# Reshaping a nanobody against nucleoside 2-deoxyribosyltransferase

The surface this nanobody covers on nucleoside 2-deoxyribosyltransferase is a helical face with neighbouring strands, rich in both acidic and basic side chains. All structures here are computed, and every verdict on binding comes from a prediction rather than a measurement.

Target: MKITICGSIAFFDEMMAVKNDLEKMGHEVKLPPTEIPNEQGEMIPIKEYYRLRKETISEAGWIWDRKEWAMRTHFDKVAWADVVLIANYTKNEIENYIGGNTFLEMGVAFYLKKPIYLLNPIPETSIKEEVLGMKVVVINNDFSKIKV

Starting nanobody: EVQLQASGGGLVQAGGSLRLSCAASGRTYSINTMAWFRQAPGKEREFVTAIKLFEPGTSYTDSVKGRFTISRDNAKNTVYLEMNSLKPEDTAVYYCATSLRYIDAEEYDESDFDYWGQGTQVTVSS

Co-folded model of the target and the binder:
């Protein structure tokens, strides 16, 4: 089936590993972009873009132009998918972290009536009630639970 | 907003080659896919080829496979169409187009594209 993985760039290596495992099971899998153009138009690794965005207190248009592109492109990947898989690993001492961008992607999936799977338990954060309302399925890394 | 400038057309004998360019300007960072369409006199505009700009993926209509090659230069916001073994039926105005949406297709429809260039004439004489 077609699966789009959603998660923070901080989890890039983990998401790549999940993609590979799902592809071995015969799924077609899409991720957030692996590269992105810098200010000069040169392709840089997405981890380098993430580092630059975090280190720059920037209202500069190019950082946020790239953010807009990445968000819209991944929303389109959610629309392409049969289901979405949320890579909610630990970030900054928050267990099962779902960031703002990932939460928006869950909202798009919910609106489009796409099943939403979480790799890890629902986070104990301010968005818990919304995540419960989306009727997510927690799989605890058991990919055989991904069904339509 | 995105503006597209197509160039490189001309007159060539059958069996010859041409290279078209499509330069994008304006809000070029929003583009996901660029494509070439063509319109022969008295006919509807038809899909020729497309390329994804930030991940692998090219597609070609059957009549140009093996003769045409699309490529990109992201630093210059430009795509190229290398046309080889040209035939009189390749005579058309060639339009480049861009899509702001991520679409994964083997062939694209005109409605998939948001911005269009003015076109460049390709004429292949026998």
């Amino acid at each position: 089936m077609k699966i789009t993985i959603c998660g923070s760039i901080a989890f890039f290596d983990e998401m790549m590993a999940v993609k590979n495992d799902l592809e071995k099971m015969g799924h077609e899998v899409k991720l957030p972009p692996t590269e992105i153009p810098n200010e000069q138009g040169e392709m840089i690794p997405i981890k380098e873009y993430y580092r630059l965005r975090k280190e720059t207190i920037s209202e500069a248009g190019w950082i946020w132009d790239r953010k807009e592109w990445a968000m819209r492109t991944h929303f389109d990947k959610v629309a392409w998918a049969d289901v979405v898989l949320i890579a909610n690993y630990t970030k900054n001492e928050i267990e099962n972290y779902i960031g703002g961008n990932t939460f928006l992607e869950m909202g798009v999936a919910f609106y489009l009536k796409k099943p939403i799977y979480l790799l890890n338990p629902i986070p104990e954060t301010s968005i818990k009630e919304e995540v419960l309302g989306m009727k997510v399925v927690v799989i605890n890394n058991d990919f055989s639970k991904i069904k339509v | 907003e995105v503006q597209l400038q197509a160039s490189g057309g001309g007159l060539v004998q059958a069996g010859g080659s041409l290279r078209l360019s499509c330069a994008a300007s304006g809000r070029t960072y929003s583009i996901n896919t660029m494509a070439w369409f063509r319109q022969a006199p008295g006919k509807e505009r038809e899909f020729v080829t497309a390329i994804k700009l930030f991940e692998p993926g090219t597609s070609y209509t059957d009549s140009v496979k093996g003769r045409f090659t699309i490529s990109r230069d992201n630093a210059k916001n430009t795509v190229y169409l290398e046309m080889n073994s040209l035939k009189p039926e390749d005579t058309a105005v060639y339009y480049c187009a861009t899509s702001l949406r991520y679409i994964d297709a083997e062939e694209y429809d005109e409605s998939d594209f948001d911005y269009w260039g003015q076109g460049t004439q390709v004429t292949v004489s026998s």

Residues are numbered sequentially along each chain, without an antibody numbering scheme. Each round makes substitutions in the binder's baseline, the best design so far.

## Round 1: Y29H and Y102K

What is the net effect on binding when the baseline takes Y29H and Y102K? A large predicted loss.

The binder's Tyr29, in CDR1, rests against the target's Asp65 and Arg66. Its Tyr102, in CDR3, lies along the target's Lys30, Thr73, Asp76 and Lys77, hydrogen bonding to Lys30 and, through backbone, to Asp76. The variant has no reliable docking position. A lysine among target lysines may be repelled, but either substitution could be responsible.

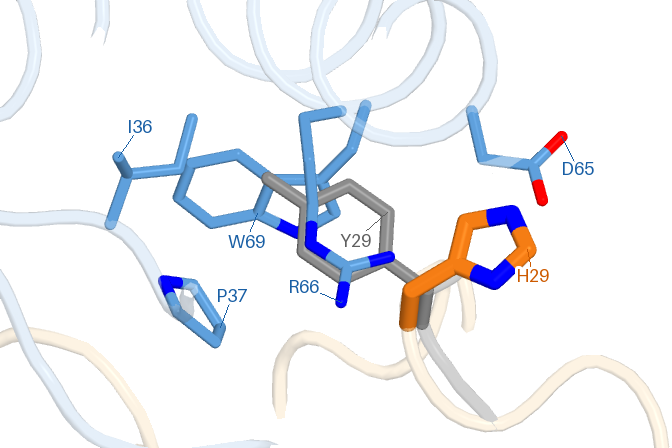
Y29H, overlaid on the earlier pose near target Asp65, Arg66 and Trp69, with the old side chain gray, the new one orange and target residues blue. Each close-up shows one of several predicted models, with close polar atoms joined by dashes; only those that persist from model to model count as bonds in the text.

## Round 2: N32V and Y102N

Is the variant with N32V and Y102N worth pursuing? No, it is predicted to bind far worse.

The binder's Asn32, in CDR1, touches the target's Trp69 and hydrogen bonds to Thr73. Valine's side chain cannot make that bond, and asparagine at 102 lacks tyrosine's broad ring. No convincing complex emerges, and the two effects cannot be separated here.

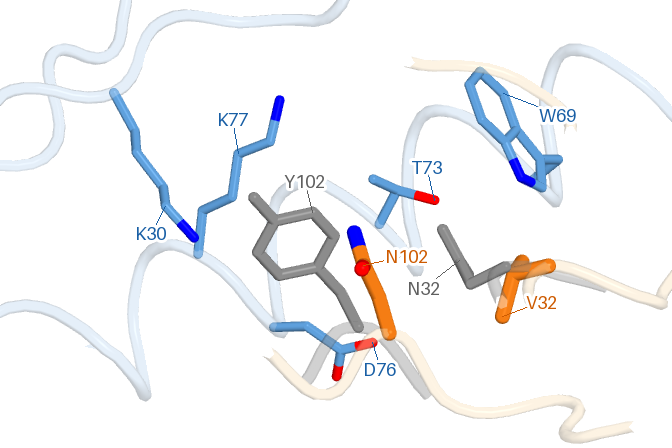
Y102N and N32V with target Lys30, Trp69, Thr73, Asp76 and Lys77.

## Round 3: Y29N, F54R and S99L

Do Y29N, F54R and S99L improve recognition of the target? Yes, predicted recognition improves, and this becomes the baseline.

The binder shifts. Asn29 trades tyrosine's partners for the target's Trp69, with a backbone hydrogen bond. In CDR2, Phe54 touched the target's Pro37, Met43 and Trp69, while Arg54 keeps only Trp69, whose ring suits a positive side chain. Position 99, in CDR3, makes no lasting contact as either residue.

The binder's Glu55 and Pro56 now reach the target's Pro33 and Glu35, respectively, and its Asp104 escapes the like charge of Glu28. However, binder Ile31 and Asn32 lose their hydrogen bonds to Trp69 and Thr73. No single substitution can take the credit.

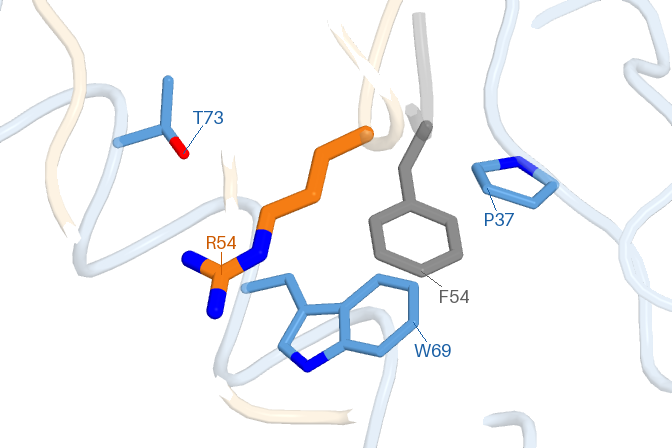
F54R near target Pro37, Trp69 and Thr73, with the old binder overlaid on the new pose.

## Round 4: N29D, E55D and P56T

Where do N29D, E55D and P56T leave binding? Far weaker, by prediction.

The binder's Asn29 touches the target's Trp69, its Glu55 meets Pro33 and forms a salt bridge with Lys77, and its Pro56 leans on Glu35. The variant finds no dependable fit. Added charge at 29, shorter reach at 55 and a looser backbone at 56 are all possible causes.

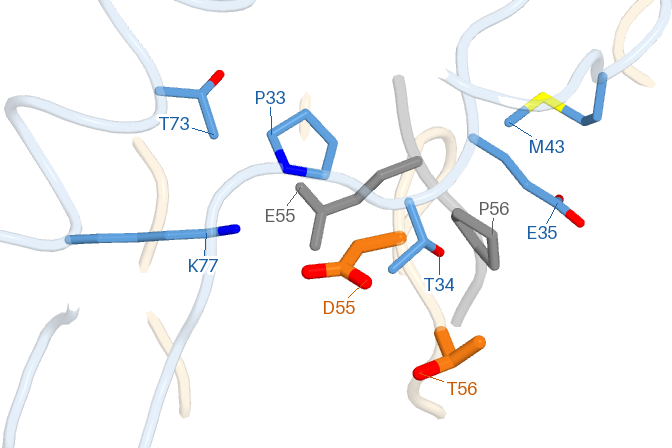
E55D and P56T near target Pro33, Glu35, Met43 and Lys77.

## Round 5: L53M

Does L53M merit pursuing? No, the computed binding is worse.

Leu53, in the binder's CDR2, only grazes the target's Pro37 and Met43, and methionine holds no steady contact. The binder's Asn32 gains hydrogen bonds to Trp69 and Thr73, but its Asn29 loses Trp69 and its Glu55 loses Pro33. The cost therefore seems indirect.

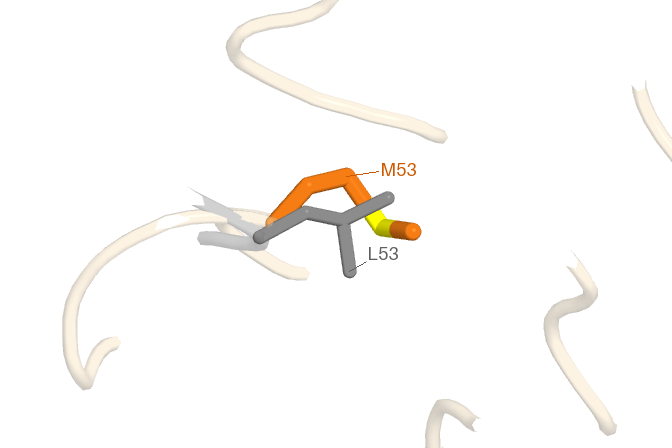
L53M, with no target residue close enough to draw.

## Round 6: R101K

Does R101K confer better recognition? No, predicted recognition is about the same, so the baseline stands.

At this CDR3 position, arginine and lysine both just brush the target's Asp76. The substitution preserves the positive charge and has little contact to disturb.

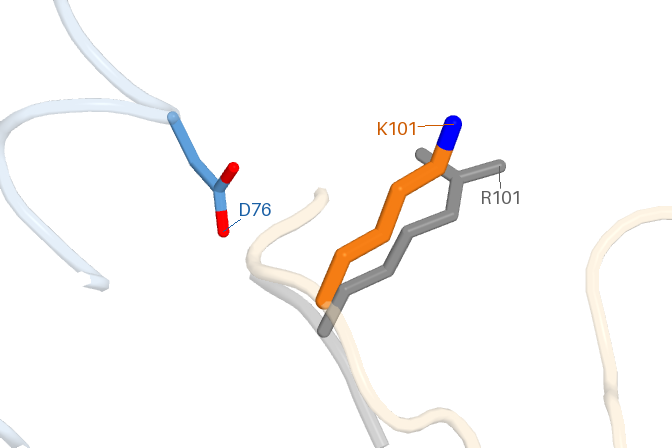
R101K beside target Asp76.

## Round 7: E55D, P56R and Y102R

What do E55D, P56R and Y102R do to binding overall? They bring a steep predicted drop.

The substitutions alter the binder's contacts with the target's Lys77 and Glu35, and replace the ring lying between Lys30 and Lys77 with a positive charge. The model cannot place the variant with confidence. Lysine, asparagine and arginine at 102 have each accompanied this result, suggesting that tyrosine matters, though none comes alone.

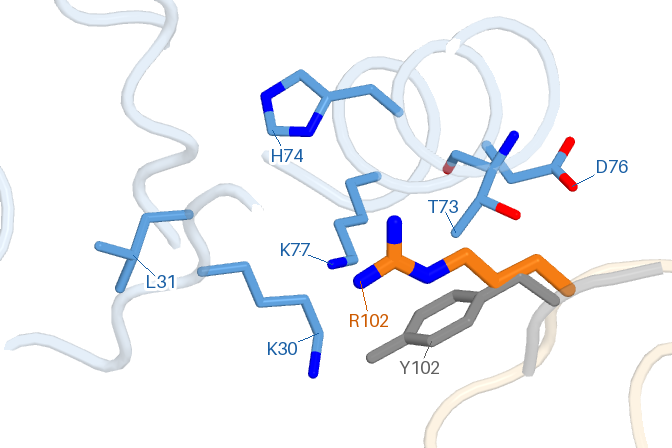
Y102R, overlaid on the earlier pose near target Lys30, Thr73, Asp76 and Lys77.

## Round 8: P56A

Is P56A worth taking further? No, it is expected to bind less well.

The binder's Pro56 sits against the target's Glu35, whereas alanine only skims Glu35 and Met43. Proline probably supplies both contact surface and a restrained CDR2 backbone.

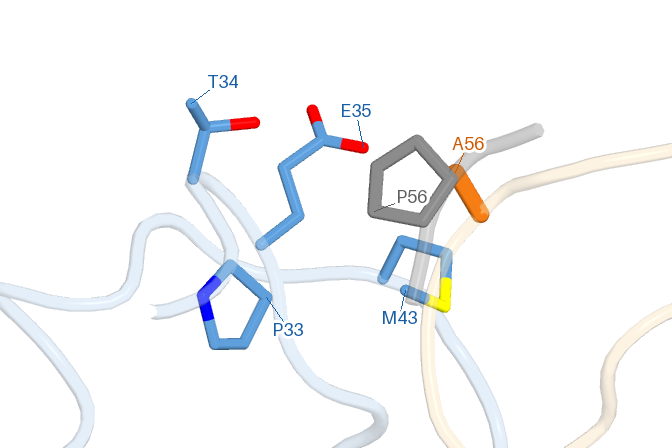
P56A near target Pro33, Thr34, Glu35 and Met43.

## Round 9: N29H and P56G

Do N29H and P56G help the binder recognize its target? No, modelled recognition worsens.

His29 keeps the backbone hydrogen bond to the target's Trp69 but no longer nestles against it. Gly56 gives up the target's Glu35 and hardly reaches Met43. The binder's Asn32 and Glu55 gain contact with Thr73, while its Tyr102 loses the hydrogen bond to Lys30. The result fits a preference for proline at 56, though histidine may contribute.

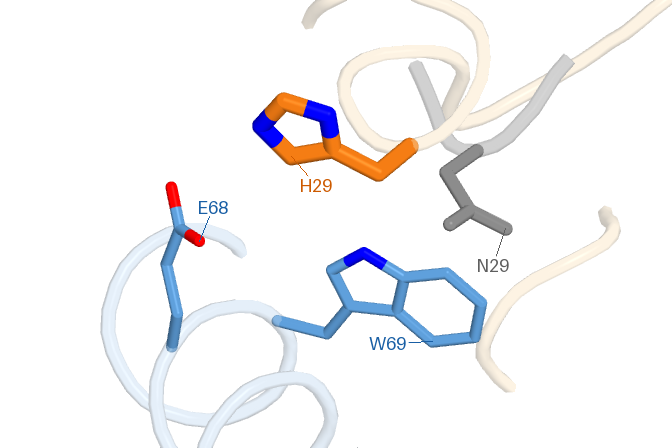
N29H beside target Glu68 and Trp69.

## Round 10: S30M and L53M

What is the net effect of S30M with L53M? A predicted gain in binding, and both enter the baseline.

The binder's Ser30, in CDR1, has no stable partner, but Met30 stretches across the target's Glu68, Trp69 and Arg72. Its long, nonpolar side chain suits the tryptophan ring and the hydrocarbon stems of the charged residues. Met53 again gives up leucine's faint contacts.

The pose shifts: the binder's Asn29 leaves Trp69 to hydrogen bond with Arg66 and the backbone of Asp65, and its Glu55 leaves Pro33. Since L53M alone is unfavorable, the gain probably comes from Met30 or from the pairing.

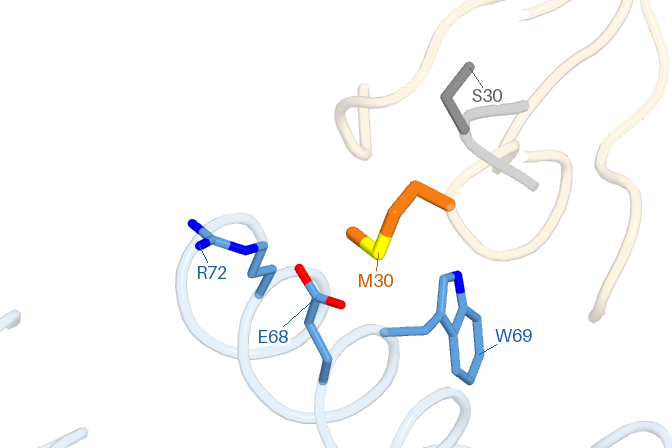
S30M with target Glu68, Trp69 and Arg72.

## Round 11: N29Y

Is N29Y worth pursuing for binding? Yes, it is predicted to bind better and becomes the baseline.

The restored tyrosine gives up asparagine's hydrogen bond to the target's Arg66, but lies against both Asp65 and Arg66 and hydrogen bonds to Asp65. A broad ring with a polar tip seems to suit this charged pair. The binder's Arg27 gains a salt bridge with Glu68, and its Arg54 reaches Met43 and escapes the like charge of Arg66, although its Met30 loses Arg72.

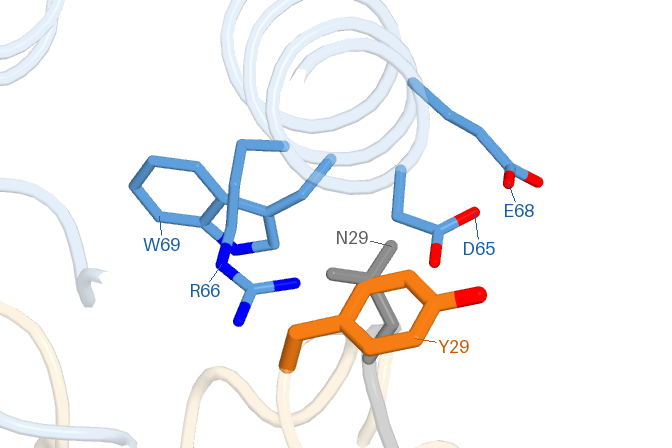
N29Y with target Asp65, Arg66, Glu68 and Trp69.

## Round 12: N32V

Does N32V improve recognition? No, computed recognition falls sharply.

In this baseline, the binder's Asn32 hydrogen bonds to the target's Trp69 and Thr73. Valine is similar in size but nonpolar and branched, and with it no credible pose appears. This substitution comes alone, so it points to a need for the polar amide.

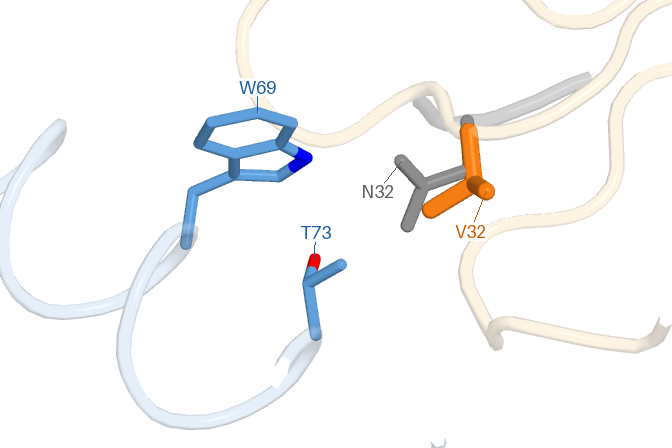
N32V beside target Trp69 and Thr73.

## Round 13: E55Q

How does E55Q change binding on balance? The prediction is a large loss.

The binder's Glu55 is now only marginally in touch with the target's Lys77, as is Gln55, so direct contact does not explain the loss. Removing the charge may weaken longer-range attraction. Elsewhere, the binder's Tyr29 moves its hydrogen bond from Asp65 to Glu68 and leaves Arg66, and its Arg54 loses Met43.

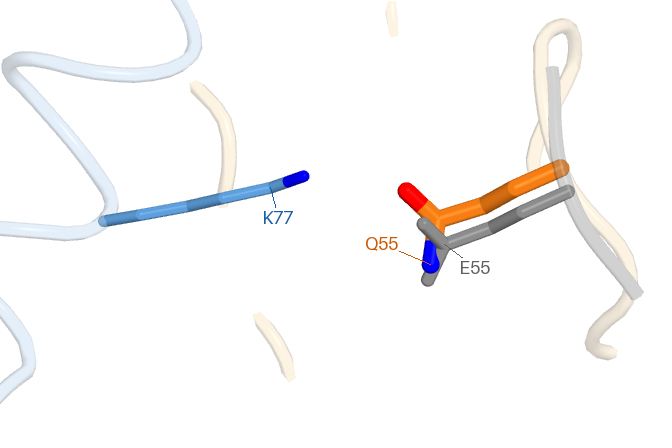
E55Q near target Lys77.

## Round 14: Y29H, R54Y and R101Y

Is the combination of Y29H, R54Y and R101Y worth keeping? No, modelled binding is much worse.

His29 stays against the target's Asp65, but loses Arg66 and hydrogen bonds to Glu68 instead. Tyr54 keeps the target's Pro37 and Trp69 while exchanging Met43 for Arg66. Tyr101 makes fuller contact with the target's Asp76, and binder Glu55 reaches Trp69.

However, the binder's Arg27 loses its salt bridge, and its Met30 loses Glu68 and Trp69. A weakened CDR1 grip may outweigh the additions, though no single substitution can be blamed.

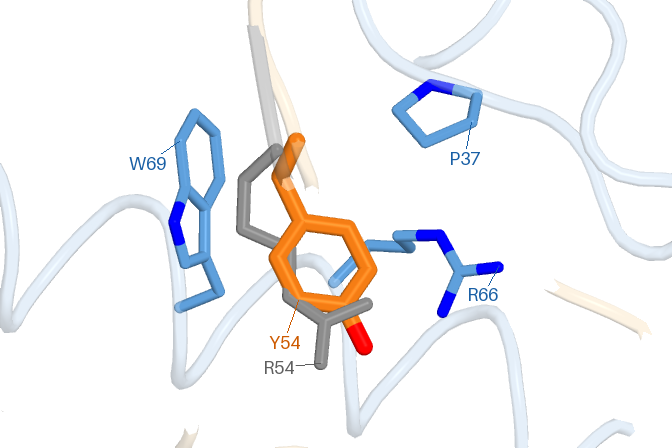
R54Y near target Pro37, Arg66 and Trp69, with the old binder overlaid on the new pose.

## Round 15: R101P

Does R101P confer improved recognition? No, predicted recognition declines.

Like arginine, proline scarcely meets the target's Asp76, so contacts leave the result unexplained. Lysine's earlier neutrality suggests that losing positive charge, or constraining the backbone beside the binder's Tyr102, is the cost.

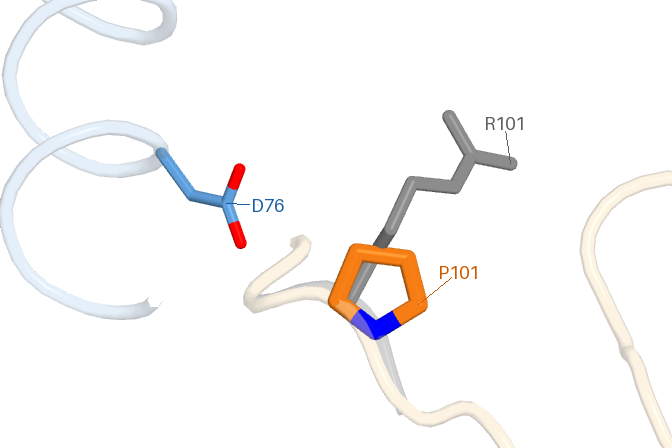
R101P beside target Asp76.

## What this target wants from a binder

The best design comes from round 11 and carries S30M, L53M, F54R and S99L. It has a confidently modelled interface and is predicted to bind far better than the start.

Its sequence: EVQLQASGGGLVQAGGSLRLSCAASGRTYMINTMAWFRQAPGKEREFVTAIKMREPGTSYTDSVKGRFTISRDNAKNTVYLEMNSLKPEDTAVYYCATLLRYIDAEEYDESDFDYWGQGTQVTVSS

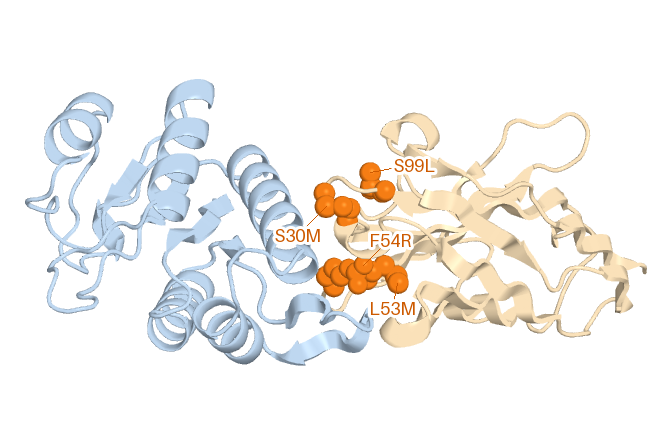
The final complex, with the target pale blue, the binder pale orange and side chains that differ from the start as orange spheres.

The predictions favor surrounding the target's Trp69 with a long nonpolar side chain at binder position 30, a hydrogen-bonding amide at 32 that also reaches Thr73, and arginine at 54, which extends to Pro37 and Met43. The separate contributions of Arg54 and Leu99 remain unknown.

Along the helix, they favor the binder's Tyr29 against Asp65 and Arg66, with its Arg27 pairing with Glu68. In CDR3, Tyr102 spans the target's Lys30, Thr73, Asp76 and Lys77, while Asp104 forms a salt bridge with Lys30 despite nearby Glu28.

The predictions argue against valine at binder position 32, glutamine at 55, alanine at 56 and proline at 101. Replacing Tyr102 also looks risky, though that evidence comes only from combinations. Even lightly touching residues, such as the binder's Glu55, can matter greatly to the modelled binding.